The target is a thioredoxin domain-containing protein from Thermofilum.

Target sequence: MRGTERLEEGLSQNGVYVYGAGRWVLSEKIPLDADGFYVVYFSNTMCGACRKFNETWFKLTKELSGATFVVVLCDWFARSCRSETAKRLFEIFDVHVSPTLVFLVRENGKITRMYKHEGTITAEGFLAVFDAFKRALGEK

Starting nanobody, numbered sequentially along the chain: EVQLQASGGGLVQAGGSLRLSCAASRSLKGFLQLGWYRQAPGKQRELVASIIFGVIIDYPDSVKGRFAISRDNAENTVYLQMNSLKPEDTAVYYCNTLDSRMTEFWGQGTQVTVSS

This is the structural model for those sequences.
């Protein structure tokens, strides 16, 4: 893995990345390990639509708070993936379309809400779903 | 669709141990969440152990350190090892799975009774 600074908007190495402290950090384990609100972006290096969506994703995740943002990157779904952690996530979430976004909430040790969006989404569409999840969490 | 069959319940003295089993009719690898729940008379059903994303394990404080969830993917079976059992652990225990579409599947319950 090259330095994390050089991979922010051009992530190319297969793996699972978490946004924090202004940068994307490669995680060797599944980073959904506490209660909270997560937005997980499943992407493939060989996916043209993903490359176009990346501008929207990186812009919004830099601006938004209240969720943990995760990128799961393979070359081509679980079938062609150089990261066992990313491959497992593709398999377990049954991801067969890219880009795919999963909005998910863990509460009291379990998954309590989830929405899976297959295909690209506009910034406005993303924000509509994001805000709906925050309202459901009781954000006054 | 998956069918789940929980077994291994029974009567046990306080301080004792039991191991519950939940056999699944298909592979466990395709589920986001595997869990054990219990329901005592007059109480709401509560989660007592979970495996999320195949590797993340959680317990409520009431059983943490005493209960252990595990799985055997080759046998399509989820286990709950219950140690240091107390009368307040008396309940019907259920296993549950959750798939990537948020569909829950429940097993039949198995009664655990812990006597003083």
């Amino acid at each position: 893995m090259r330095g994390t600074e050089r991979l922010e908007e051009g992530l190319s190495q297969n793996g699972v990345y978490v946004y924090g402290a202004g940068r994307w950090v490669l995680s060797e384990k599944i980073p959904l390990d506490a209660d909270g609100f997560y937005v997980v972006y499943f992407s493939n290096t060989m996916c043209g639509a993903c490359r176009k969506f990346n501008e929207t994703w990186f812009k919004l995740t830099k601006e938004l708070s209240g969720a943990t943002f995760v990128v799961v990157l393979c070359d081509w779904f679980a079938r062609s993936c150089r990261s066992e952690t990313a491959k497992r996530l593709f398999e377990i979430f049954d991801v067969h379309v890219s880009p795919t976004l999963v909005f998910l909430v863990r509460e009291n040790g379990k998954i309590t809400r989830m929405y899976k969006h297959e295909g690209t989404i506009t910034a406005e569409g993303f924000l509509a779903v994001f805000d709906a999840f925050k309202r459901a969490l009781g954000e006054k | 669709e998956v069918q789940l069959q929980a077994s291994g319940g029974g009567l046990v003295q306080a301080g004792g141990s039991l191991r519950l089993s939940c056999a699944a009719s298909r592979s466990l690898k395709g589920f986001l969440q595997l869990g054990w729940y219990r329901q005592a008379p007059g109480k709401q059903r509560e989660l007592v152990a979970s495996i999320i994303f195949g590797v993340i394990i959680d317990y409520p404080d009431s059983v943490k350190g005493r209960f252990a969830i595990s799985r055997d993917n080759a046998e399509n079976t989820v286990y709950l090892q219950m140690n240091s059992l107390k009368p307040e652990d008396t309940a019907v225990y259920y296993c549950n799975t959750l798939d990537s579409r948020m569909t829950e599947f429940w097993g039949q319950g198995t009664q655990v009774t812990v006597s003083s």

All structures and binding effects described here are computational predictions, and none comes from experimental measurement.

The first variant swaps G to L at position 30 in the binder's CDR1 and I to Q at position 52 in CDR2. Predicted binding is about the same, so the starting design remains the parent sequence. G30 only grazes target I92, and L30 finds no stable contact. Q52 trades packing against target I111 for hydrogen bonds to R106 and the G109 backbone.

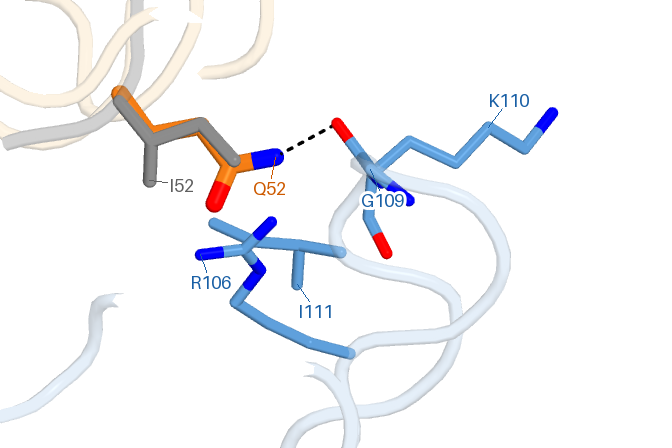
I to Q at position 52, with the old side chain gray, the new one orange, and target R106, G109, K110 and I111 blue. Each close-up shows one of several predicted models, with close polar atoms joined by dashes; the text counts only contacts that most of the models share.

Swapping D to W at position 58 in CDR2 is predicted to boost binding. D58 forms a salt bridge with target R106 and touches G109. W58 gives up the bridge and lies against target N108 and G109, while binder L47 also reaches G109. A broad ring may suit this loop because glycine leaves its backbone accessible. W58 enters the parent sequence.

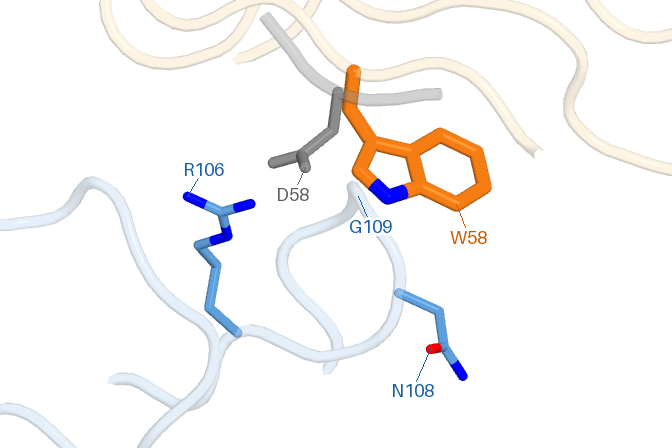
D to W at position 58, beside target R106, N108 and G109.

With K to L at position 29 in CDR1, predicted binding is far weaker, and the swap is dropped. K29 only brushes target I92, yet the variant cannot be placed reliably on the target. That marginal contact does not explain so large a loss.

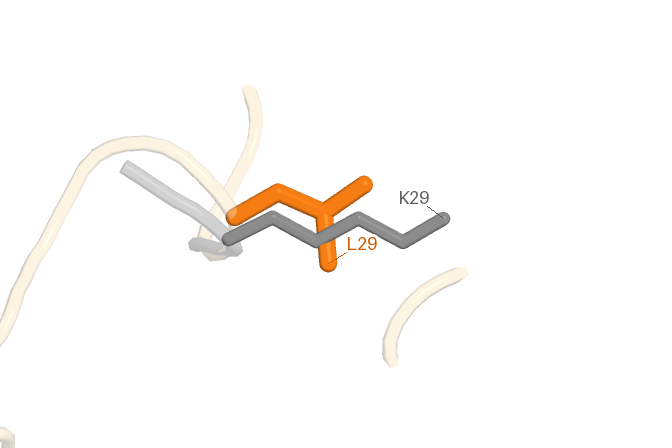
K to L at position 29, overlaid on the parent's pose, with no target residue near enough to draw.

An I to L swap at position 56 in CDR2 leaves predicted binding essentially unchanged. Both side chains rest against target L32 and D33, suggesting that either shape fits here. Binder I52 adds a contact with target G109, but the parent sequence keeps I56.

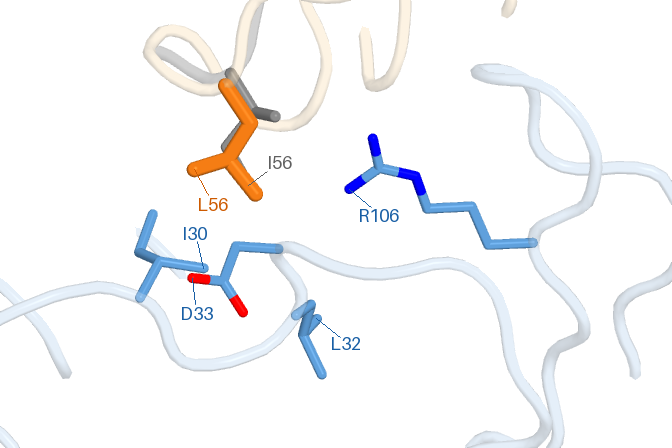
I to L at position 56, with target I30, L32, D33 and R106.

The variant with L to I at position 32 in CDR1 is predicted to bind about as well as the parent sequence and is not retained. Binder L32 sits on a hydrophobic patch formed by target I92, F93, I111 and M114. Isoleucine keeps all but M114, which suggests that this contact is dispensable.

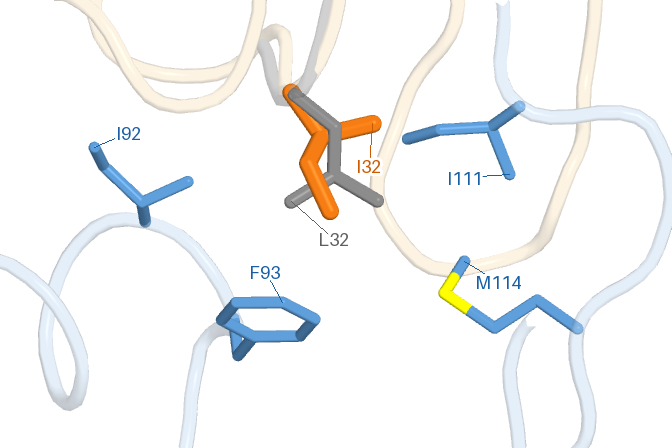
L to I at position 32, with target I92, F93, I111 and M114.

Combining S to W at position 50 with F to Y at position 53, both in CDR2, is predicted to diminish binding sharply. In the parent, S50 hydrogen-bonds to the backbone of target G109, and F53 nestles among target I30, L32, F93, L104 and I111. The variant has no dependable bound arrangement. Bulk beside the loop or a hydroxyl in the hydrophobic patch could be responsible, and neither swap is kept.

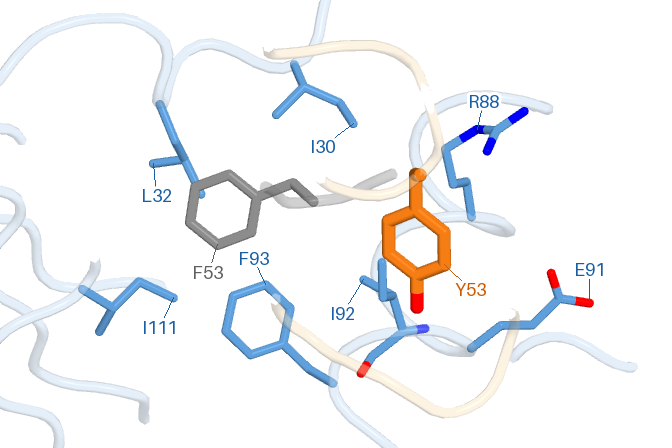
F to Y at position 53, overlaid on the parent's pose, near target residues including I30, L32, F93 and I111.

Pairing K to V at position 29 with W to N at position 58 gives much weaker predicted binding, and the parent sequence stands. The variant's placement is uncertain, so its contacts cannot be read. It removes the ring that covers target N108 and G109 and again makes position 29 hydrophobic, and either change could contribute.

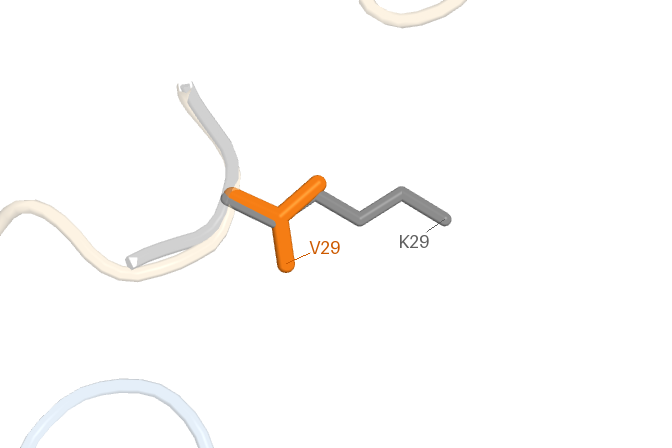
K to V at position 29, overlaid on the parent's pose, with no target residue in drawing range.

A variant carrying I to Y at position 52 is predicted to bind far worse and is set aside. In the current parent, I52 touches only target R106. Tyrosine also reaches G109, K110 and I111 and hydrogen-bonds to the backbone of the first two. Target K110 gains a salt bridge with binder E104 but loses its packing with binder Q33. The contacts do not readily explain the loss, although the ring may be too bulky here.

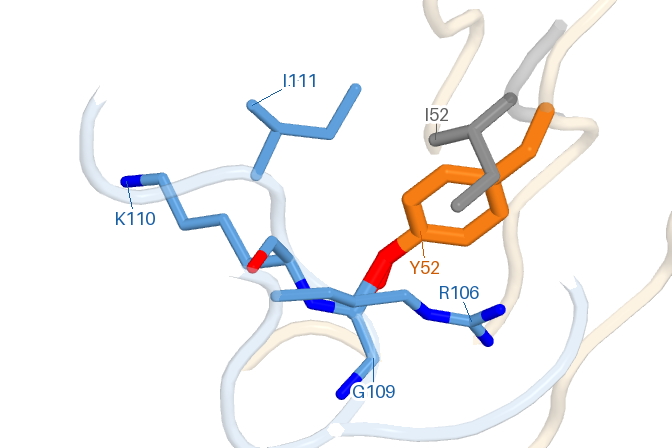
I to Y at position 52, beside target R106, G109, K110 and I111.

When the swap is F to W at position 53, predicted binding is much weaker, so F53 stays. Tryptophan retains phenylalanine's hydrophobic partners and adds target I92 and a hydrogen bond to the backbone of target L32. Among other shifts, binder L47 leaves target G109. The larger ring may alter how the binder sits, but its own contacts do not account for the result.

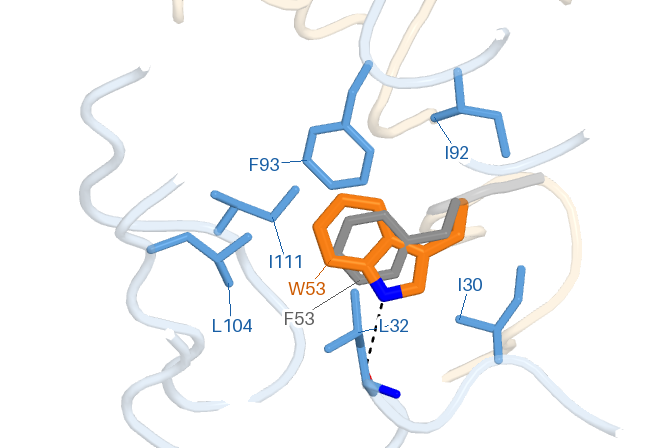
F to W at position 53, among target I30, L32, I92, F93, L104 and I111.

Changing S to Q at position 50 is predicted to diminish binding greatly, and the swap is discarded. The hydrogen bond to the target G109 backbone disappears, and glutamine merely skims G109 and K110. Binder L47, I52 and L98 lose contacts as well, although Q33 gains packing with target I111. Serine's short side chain probably lets the binder approach this loop closely.

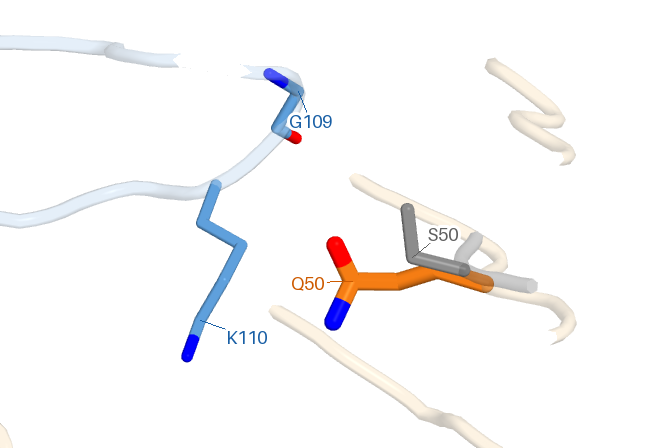
S to Q at position 50, beside target G109 and K110.

With K to R at position 29 and F to I at position 53, the variant is predicted to bind better and becomes the parent sequence. The backbone of R29 hydrogen-bonds to target R88, although their positive charges lie close. I53 keeps target I30, L32 and F93 while giving up L104 and I111. Binder V55 now meets target I30, and binder L98 leaves I111. A compact hydrophobic residue may settle more easily at 53, but neither swap can be credited alone.

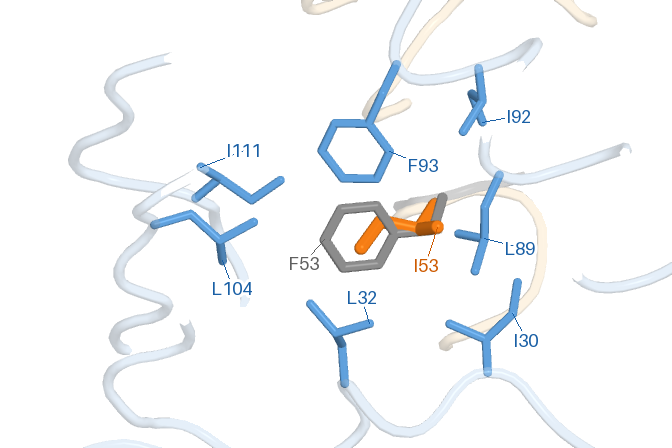
F to I at position 53, among target residues including I30, L32, F93, L104 and I111.

Predicted binding changes little on swapping I to L at position 52, and isoleucine is retained. I52 now contacts target R106, G109 and I111, whereas leucine keeps only I111. Binder L47 and V55 also lose contacts. New packing of binder I53 against target L89 and a salt bridge from binder E104 to target K110 may compensate.

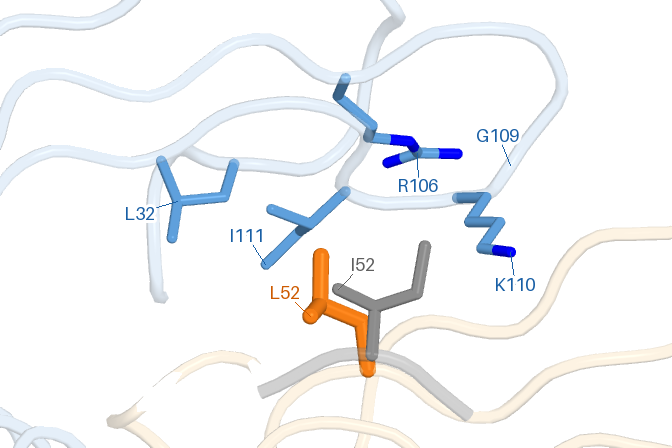
I to L at position 52, with target L32, R106, G109, K110 and I111.

A Q to E swap at position 33 in CDR1 has no clear effect on predicted binding and is not carried forward. Both residues lie against target K110 and hydrogen-bond to the I111 backbone. Glutamate adds packing with I111 but forms no salt bridge with K110, which may be why its charge brings no benefit.

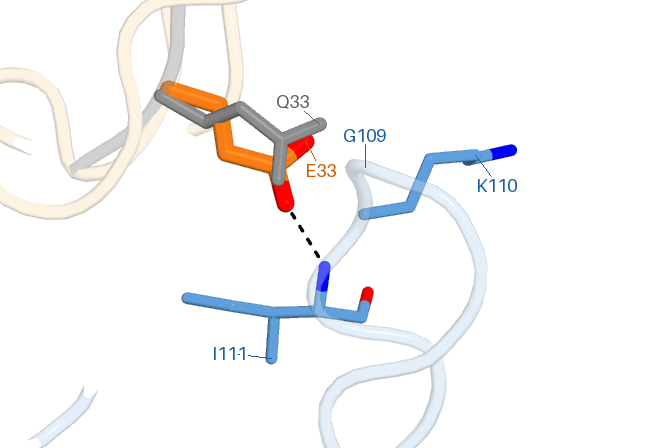
Q to E at position 33, beside target G109, K110 and I111.

The variant with I to P at position 53 is predicted to bind much worse, leaving the parent sequence unchanged. Proline loses isoleucine's hold on target I30, L32 and F93 and makes only glancing contact with R88 and I92. Binder L47, I52 and I56 lose contacts too, suggesting that proline's short reach and constrained backbone unsettle CDR2.

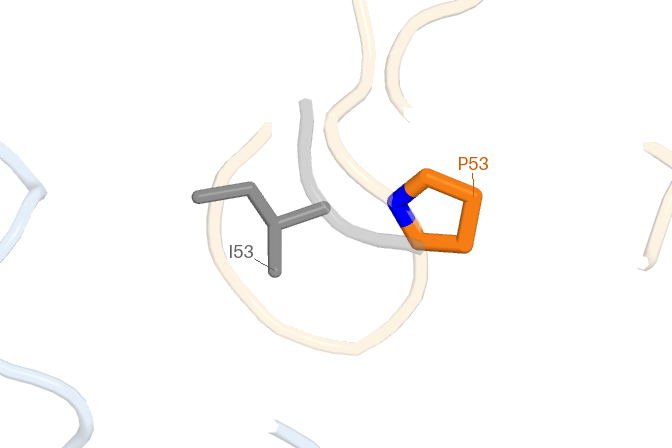
I to P at position 53, with the parent overlaid on the new pose and no target residue near enough to draw.

Swapping L to V at position 32 makes predicted binding stronger, and V32 joins the parent sequence. Valine keeps target I92, F93 and I111 and releases M114. Binder S100 gains hydrogen bonds to target K116 and the F93 backbone, and binder L98 replaces M102 against target I111. Isoleucine at 32 has the same partners without a gain, though in an earlier parent, so valine's smaller size may be what lets CDR3 settle.

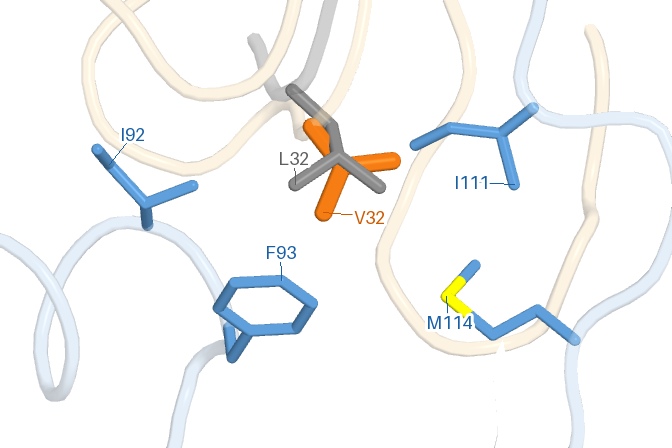
L to V at position 32, with target I92, F93, I111 and M114.

An S to D swap at position 100 in CDR3 is predicted to diminish binding severely and is not kept. S100 packs against target F93 and hydrogen-bonds to its backbone and to K116, whereas aspartate holds no lasting contact. Despite the nearby lysine, a carboxylate seems a poor substitute, perhaps because it is costly to bury and cannot donate a hydrogen bond.

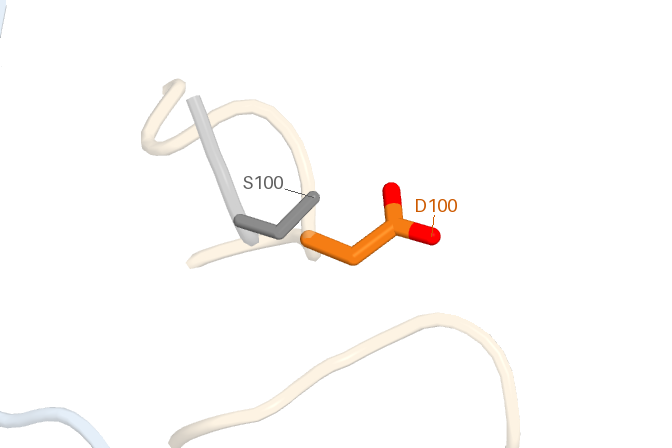
S to D at position 100, with the parent overlaid on the new pose and no target residue in drawing range.

The best design overall carries K to R at position 29, L to V at position 32, F to I at position 53 and D to W at position 58. It is predicted to bind far better than the starting nanobody, and its interface is modelled with confidence.

Final sequence: EVQLQASGGGLVQAGGSLRLSCAASRSLRGFVQLGWYRQAPGKQRELVASIIIGVIIWYPDSVKGRFAISRDNAENTVYLQMNSLKPEDTAVYYCNTLDSRMTEFWGQGTQVTVSS

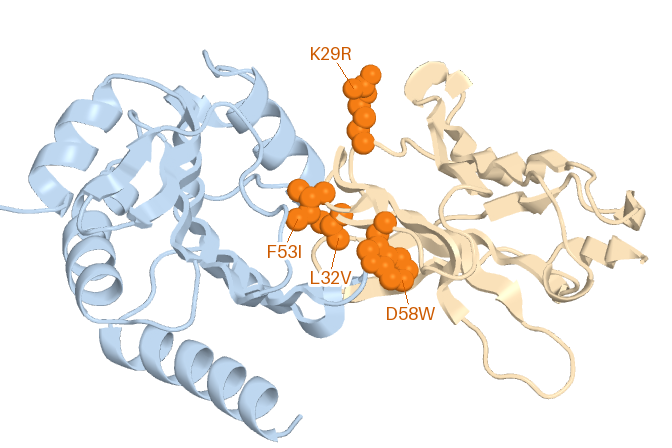
The final complex, with the target pale blue, the binder pale orange and side chains that differ from the start as orange spheres.

For this target, the predictions favor compact hydrophobic side chains at binder positions 32 and 53, facing the patch formed by target L32, I92, F93 and I111. Along target N108 to I111, they favor a broad aromatic ring at binder position 58 and backbone hydrogen bonds from a small serine at 50 and glutamine or glutamate at 33. Medium-sized residues serve at 52 and 56, where isoleucine and leucine perform similarly. In CDR3, serine at 100 is favored for linking target F93 and K116.

The predictions argue against large rings at 52, tryptophan or proline at 53, longer side chains at 50 and aspartate at 100. They also argue against hydrophobic replacements for lysine or arginine at 29, despite that position's sparse contacts. Added contacts alone do not ensure stronger predicted binding, and at the hydrophobic patch a smaller side chain that appears to let its neighbors engage can do better.